# Reading the interface of a nanobody with acyl carrier protein

The starting design is a nanobody modelled against a bacterial acyl carrier protein, where it sits across a helix and the loop that follows.

Target sequence: MDDTELRSIVIATLKEIAPEIEEAGLRPERPLRQQVDLDSMDWLNFLVGLAGRLAVEIPEADYRKLATVNDLVAYLRDARRRAG

Starting nanobody: EVQLLESGGGEVQPGGSLRLSCAASGFTSRIELSSWYRQAPGKQREWVSTIQSSGSIFYAESVKGRFTISRDNAKNTLYLQMSSLRAEDTAVYYCAKLLRDYGDDSGLFSLIFYWGQGTLVTVKP

In silico complex, binder last:
């Protein structure tokens, strides 16, 4: 699975929580929660959705690494390699 | 002890149907979602379907319209009804559950999978 596919999954999962989001309006290098108003439960549901779609575990210690879309893609790429 | 046990696999002709079951026991933490995955010989594990604790259901494109995920909470059992089976559906099918795993009493938790041992589905060529 390449970064383009991972990015598409990240965006699709985000839209399940915030359906009005447009990918073109997101800066992939900036913190996602500064661009989209997600409360703590929304953020958790987003991570749960990603974990389920990609069969990836997310240790509590890793949550701080998941700030931007670019961070998520890189993390998920690496986590899938570890799982696989 | 946490256990997931798949059953219902077997051999079937193309176009046939099977229903897989996954019996769960020993779970004490909140289950965020339950999923089916499959792995064909020599291939990577592939996501098939998910049902979330909320009841929301999702399918991989390759199985949409042919497979139906469901659950019976009273029996702690997850199901996958497979129809219109094709040779490419041949795989070991795994059920999995994603849970919150609380560490210390901080209220923080990890997202952790528990996996069954798998049940083989063979669709004859």

Nothing here was measured: all structures and effects on binding are computed predictions. Residues are numbered sequentially along each chain, not by an antibody scheme.

The binder's CDR3 loop supplies most of the interface. Its stretch from Leu108 to Phe113 runs alongside target residues Ala55 to Glu60, forming hydrogen bonds and setting nonpolar side chains against the surface. The binder's Glu32, Leu33 and Leu98 gather around target Val48, its framework residues Tyr37 and Trp115 meet target Ala55, and its Phe58 reaches target Glu16.

Each candidate is made from, and compared with, the parent sequence, meaning the best design so far. Only changes that improve on it are carried forward.

## Proline in place of Ile112

Is proline in place of the binder's Ile112 an upgrade? No, it is predicted to be a large downgrade. In the parent sequence, this CDR3 isoleucine rests against target Glu57; with proline, the binder has no reliable placement. Proline restricts the backbone, so it may bend the stretch that follows the target's loop.

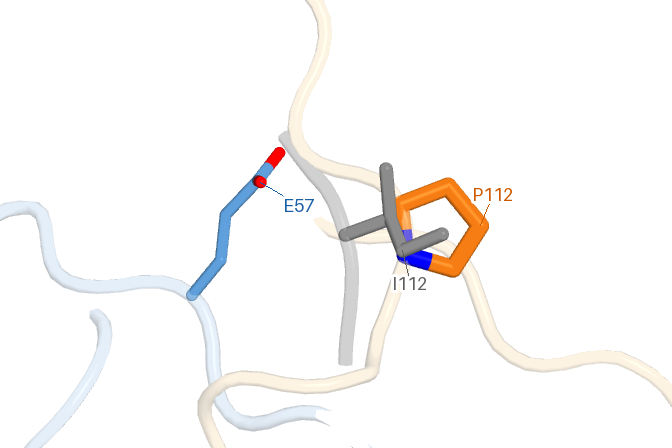
Proline (orange) in place of Ile112 (gray), overlaid on the parent's pose, with target Glu57 in blue. Dashes in these pictures mark polar contacts in a single prediction; a bond that most other predictions lack is treated as absent in the text.

## Valine in place of Leu111

Does valine in place of Leu111 weaken the interaction between binder and target? Yes, the modelled interaction weakens sharply. This CDR3 leucine nestles against target Leu47, Val48 and Ile58, and shares a backbone hydrogen bond with Ile58. The candidate cannot be positioned with confidence, perhaps because valine, one carbon shorter, falls short of that nonpolar patch.

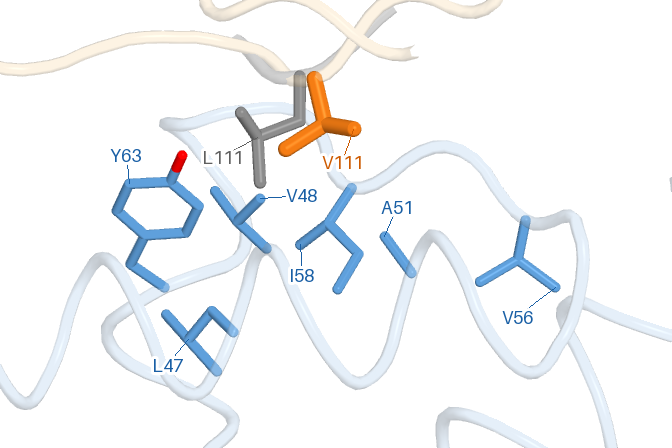
Valine in place of Leu111, with target residues including Leu47, Val48 and Ile58.

## Isoleucine in place of Leu111

What is the expected affinity change with isoleucine in place of the binder's Leu111? A decrease. Leucine's fit against target Leu47, Val48 and Ile58 gives way to an uncertain binding arrangement. Isoleucine is the same size but branches nearer the backbone, which suggests that shape matters here as well as hydrophobicity.

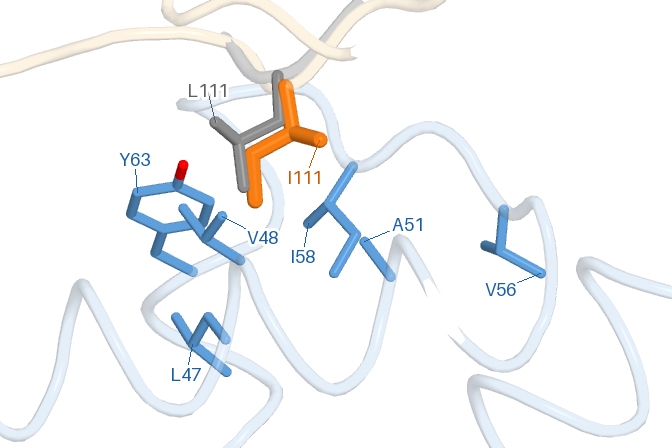
Isoleucine in place of Leu111, near target Leu47, Val48 and Ile58.

## Asparagine in place of Asp104

How does asparagine in place of Asp104 affect the binder's recognition of the target? Predicted recognition improves greatly. Neither residue keeps a steady hold on the target from this CDR3 position, so contacts do not explain the gain. Removing a negative charge may ease repulsion from the acidic target. This candidate becomes the parent sequence.

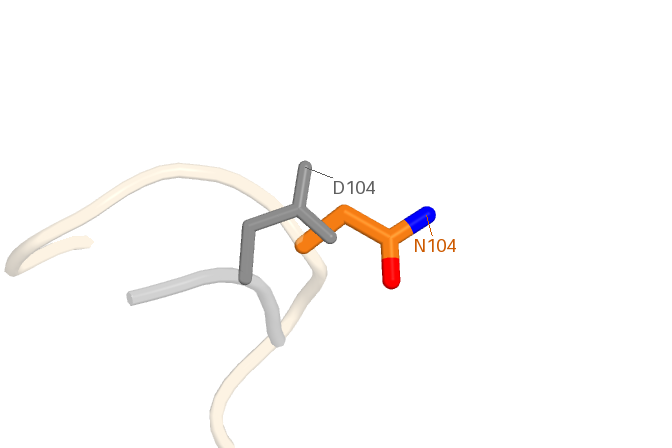
Asparagine in place of Asp104, with no target residue close enough to draw.

## Glycine in place of Asp105 and lysine in place of Leu108

Is glycine in place of Asp105, together with lysine in place of Leu108, an upgrade? Yes, a predicted upgrade, and both CDR3 changes join the parent sequence. Position 105 has no lasting target contact before or after, while lysine lies against target Glu60 as leucine did. Losing an acid and gaining a base plausibly suits this negative surface, though neither change can be credited alone.

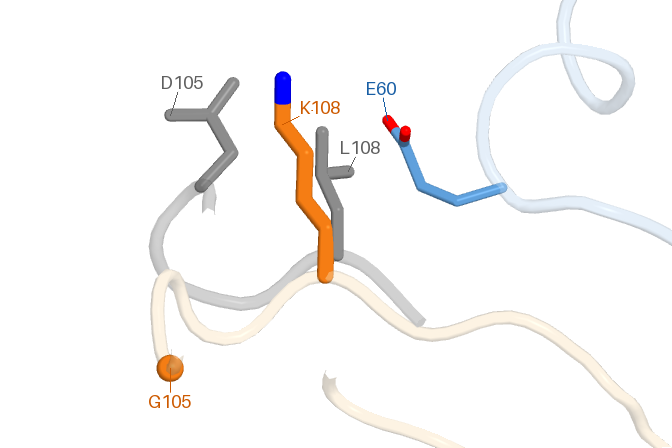
Glycine in place of Asp105 and lysine in place of Leu108, with target Glu60.

## Methionine in place of Phe58

Does methionine in place of Phe58 weaken the interaction? Yes, it is predicted to. The CDR2 phenylalanine leans on target Glu16, whereas methionine makes no consistent contact, and binder Leu98 also loses touch with target Ala51. A flexible chain may settle against the glutamate less readily than a flat ring.

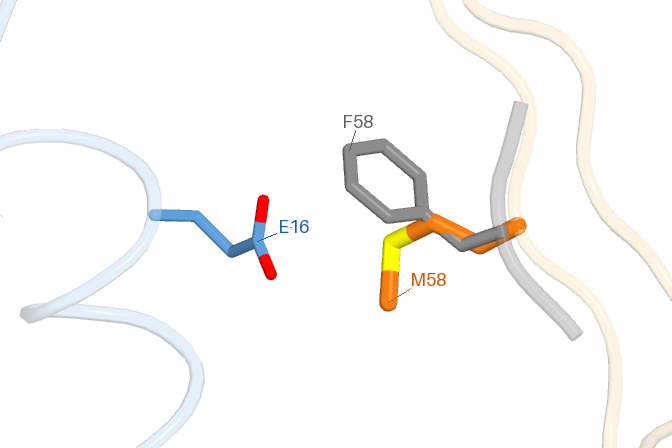
Methionine in place of Phe58, with target Glu16.

## Glutamate in place of Gln52

What happens to the expected affinity with glutamate in place of Gln52? It falls steeply. This CDR2 glutamine only grazes target Gly49, and glutamate holds no stable contact, a difference too small to explain the result. Since the two are similar in shape, a likelier cause is the added negative charge facing an acidic partner.

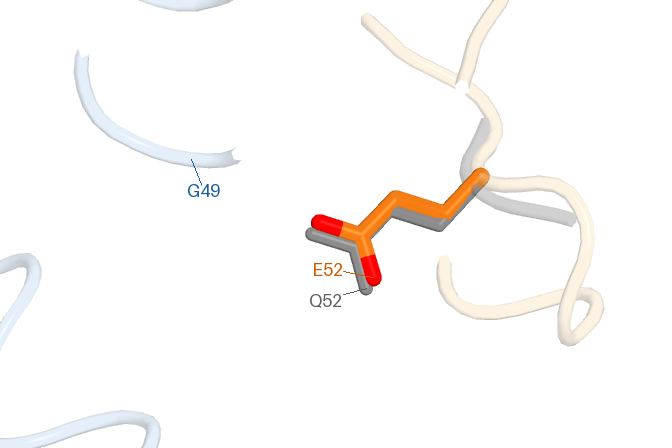
Glutamate in place of Gln52, with target Gly49.

## Leucine in place of Ile112

What does leucine in place of the binder's Ile112 do to recognition? Computed recognition suffers badly. Leucine still meets target Glu57, and binder Leu111 even regains a contact with target Leu47, so the contacts offer no explanation. One possibility is that isoleucine, branched next to the backbone, better supports an extended shape in this stretch.

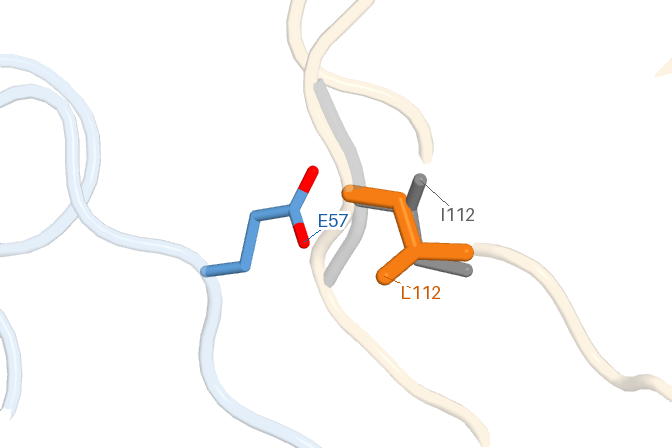
Leucine in place of Ile112, beside target Glu57.

## Valine in place of Leu99

Is valine in place of Leu99 an upgrade? Yes, the prediction is an upgrade, and valine enters the parent sequence. Neither side chain engages the target steadily from this spot near the start of CDR3. The benefit is presumably indirect, perhaps arising from how the loop sits on the nanobody.

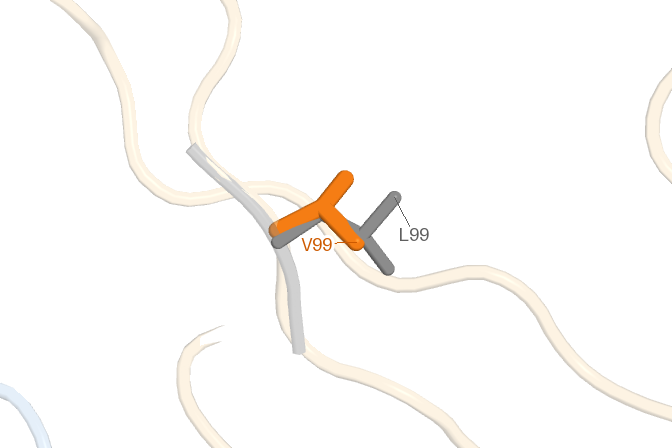
Valine in place of Leu99, with no target residue near enough to show.

## Lysine in place of Leu111

Does lysine in place of the binder's Leu111 weaken the interaction? Yes, severely, according to the prediction. Leucine presses against target Val48 and Ile58, but the lysine candidate finds no dependable seat. Even on an acidic target, a positive charge is probably costly when pushed against nonpolar side chains.

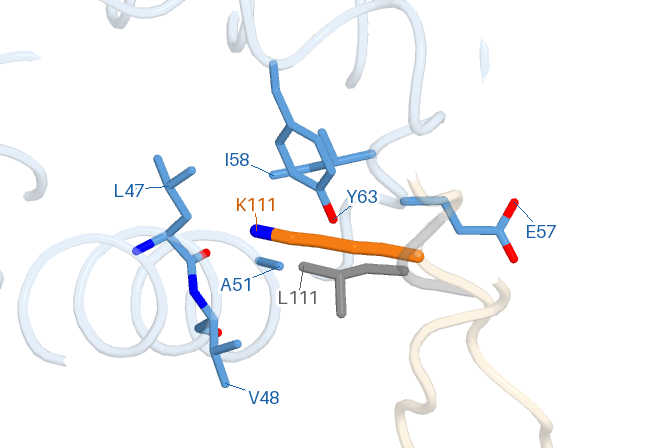
Lysine in place of Leu111, overlaid on the parent's pose, near target Leu47, Val48 and Ile58.

## Asparagine in place of both Lys108 and Phe113

What affinity change is expected with asparagine in place of both Lys108 and Phe113? A large decrease. In the parent's CDR3, Lys108 meets target Glu60, while Phe113 covers target Ala51, Ala55, Val56 and Glu57. With both replaced, the binder's position becomes uncertain. Losing the broad ring, the positive charge or both could be responsible.

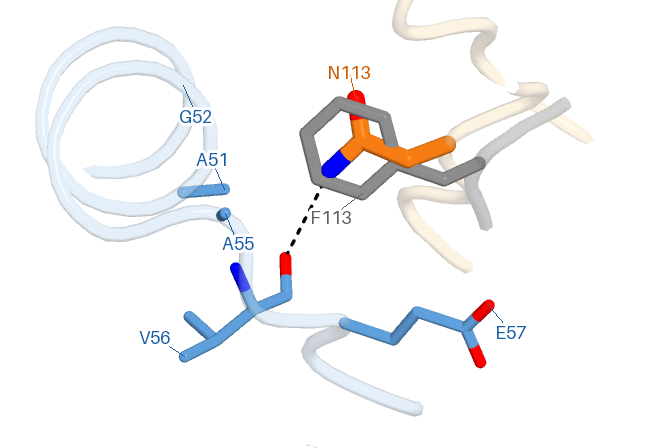
Asparagine in place of Phe113, with target Ala51, Gly52, Ala55, Val56 and Glu57.

## Histidine in place of Leu33 and alanine in place of Ser110

How well does the binder recognise the target with histidine in place of Leu33 and alanine in place of Ser110? Predicted recognition suffers greatly. Leu33 in CDR1 lies over target Val48 and Gly52, while Ser110 in CDR3 touches target Pro59 and hydrogen-bonds to the backbone of Glu60. No convincing complex emerges after the changes. Histidine brings polarity to a nonpolar contact and alanine lacks serine's hydroxyl, so either could contribute.

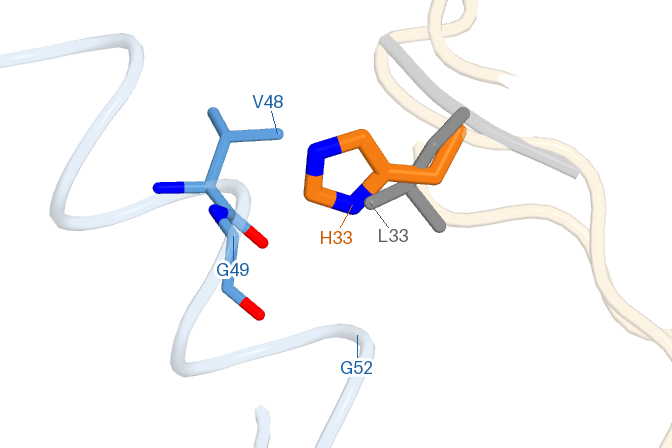
Histidine in place of Leu33, overlaid on the parent's pose, with target Val48, Gly49 and Gly52.

## Proline in place of Ile112, in the current parent sequence

Is proline in place of the binder's Ile112 an upgrade in this background? No, it is again a large predicted downgrade. Isoleucine's contact with target Glu57 gives way to an unreliable placement. The changes adopted elsewhere apparently cannot compensate for a constrained backbone here.

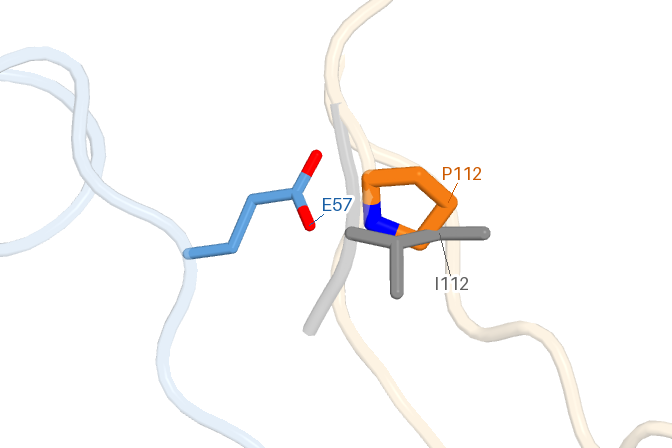
Proline in place of Ile112, with target Glu57.

## Threonine in place of Ser110

Does threonine in place of the binder's Ser110 weaken the interaction? Yes, the computed interaction is much weaker. Threonine keeps the contact with target Pro59 but loses serine's hydrogen bond to the Glu60 backbone. Binder Phe109 trades its backbone hydrogen bond to target Tyr63 for hydrogen bonding and packing with Glu60. The binder's Leu98 and Leu111 also stop packing against target Val48 and Ile58, respectively. One extra methyl group seems enough to shift the loop.

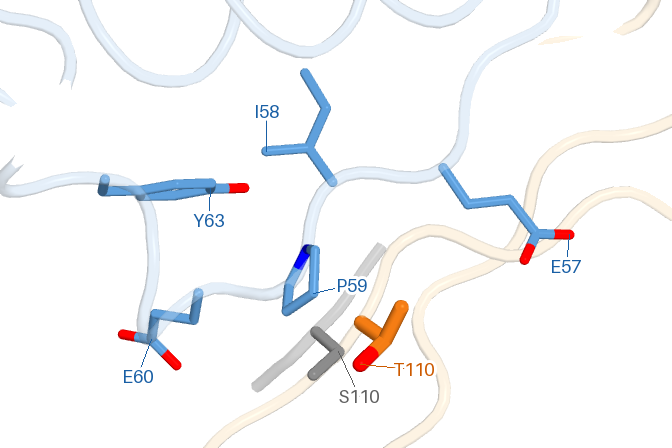
Threonine in place of Ser110, with target Glu57, Ile58, Pro59, Glu60 and Tyr63.

## Valine in place of Leu111, in the current parent sequence

What is the expected affinity change with valine in place of the binder's Leu111 now? A large decrease, as before. Leucine holds target Val48 and Ile58, whereas valine leaves the complex poorly defined. The same result in two backgrounds supports the idea that this position needs leucine's reach.

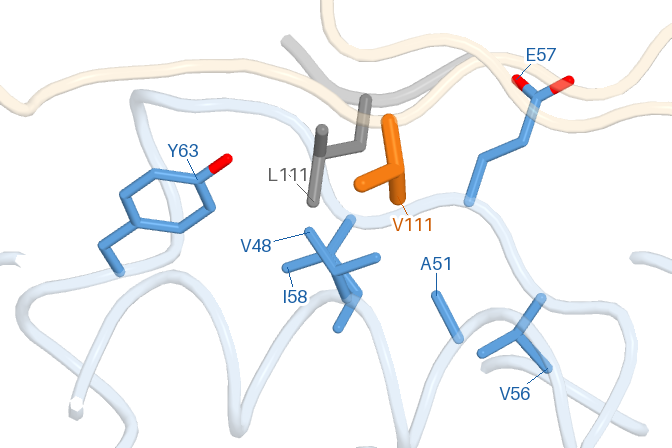
Valine in place of Leu111, with target residues including Val48, Ala51 and Ile58.

## Phenylalanine in place of Leu33

What is the effect on recognition of phenylalanine in place of the binder's Leu33? Modelled recognition suffers heavily. Leucine fits against the target helix at Val48 and Gly52, but the candidate has no trustworthy docking position. Both side chains are nonpolar, so the ring may simply be too bulky or rigid.

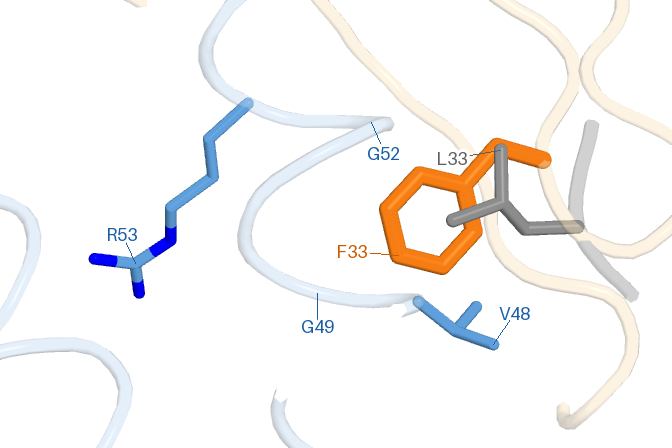
Phenylalanine in place of Leu33, with target Val48, Gly49, Gly52 and Arg53.

## Asparagine in place of Phe58

Is asparagine in place of the binder's Phe58 an upgrade? No, the prediction is more of a sidegrade, and the parent sequence keeps phenylalanine. The ring's packing against target Glu16 is exchanged for a hydrogen bond to the same residue. Given that methionine lost this contact and fared worse, engaging Glu16 may matter more than how it is done.

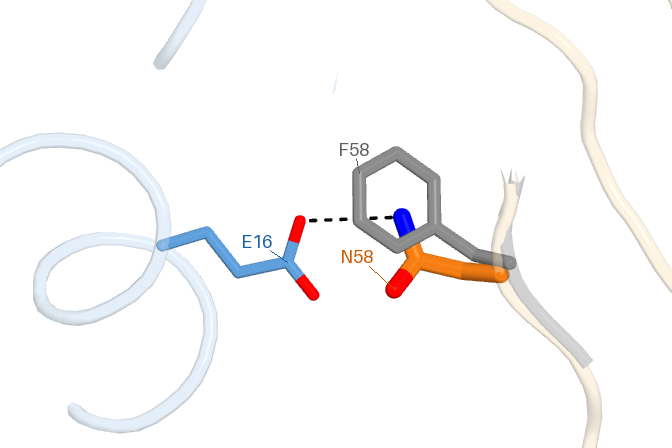
Asparagine in place of Phe58, beside target Glu16.

## Leucine in place of Phe58 and lysine in place of Ile112

Does leucine in place of Phe58, combined with lysine in place of Ile112, weaken the binder's interaction with the target? Yes, the predicted weakening is large. Leucine preserves the contact with target Glu16, but lysine only brushes target Glu57, where isoleucine sat closely. The sensitivity of position 112 makes lysine a suspect despite its complementary charge, although neither change was tried alone.

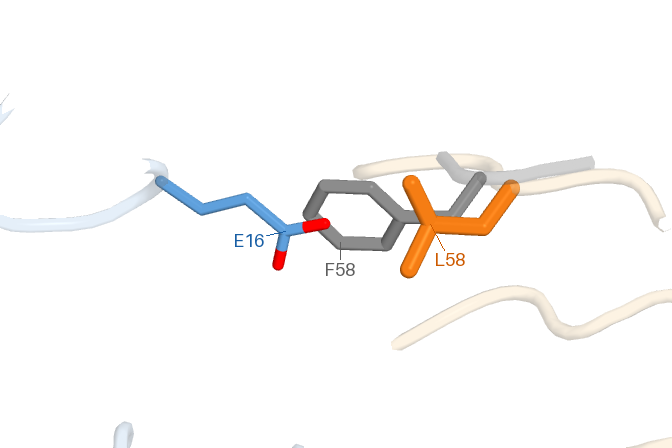
Leucine in place of Phe58, with target Glu16.

## The resulting design

The best design of the series carries valine in place of Leu99, asparagine in place of Asp104, glycine in place of Asp105 and lysine in place of Leu108. It is predicted to bind far better than the start, and its interface is modelled with confidence.

Final nanobody: EVQLLESGGGEVQPGGSLRLSCAASGFTSRIELSSWYRQAPGKQREWVSTIQSSGSIFYAESVKGRFTISRDNAKNTLYLQMSSLRAEDTAVYYCAKLVRDYGNGSGKFSLIFYWGQGTLVTVKP

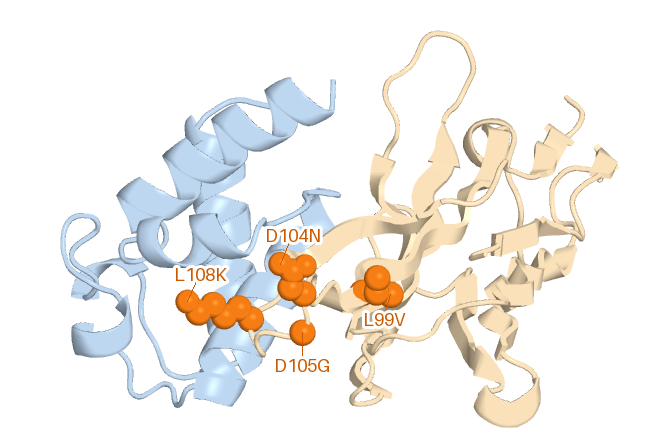
The whole final complex, with the target pale blue, the binder pale orange and the side chains that differ from the start as orange spheres.

## What this target wants from a binder

The predictions favor a closely fitted CDR3 stretch along the target's loop. That means a small serine at 110 to hydrogen-bond with the backbone of target Glu60, leucine at 111 against target Val48 and Ile58, and isoleucine at 112 beside target Glu57. Binder Phe113 spreads over target Ala51 and Ala55 to Glu57, and looks worth keeping, although it was only replaced alongside another change.

On the target helix, the predictions prefer leucine at binder position 33 to a larger ring. At binder position 58, either phenylalanine or asparagine serves to engage target Glu16. The binder's Glu32, Tyr37, Trp47, Leu98, Phe109 and Trp115 complete the interface, but their preferences are untested.

The predicted gains come from CDR3 positions at or beyond the edge of the contact surface: valine at 99 and a less negative stretch from 104 to 108. The things to avoid are an acid at binder position 52, a charge at 111, proline at 112, and the assumption that a similar side chain is a safe substitute anywhere from 110 to 112.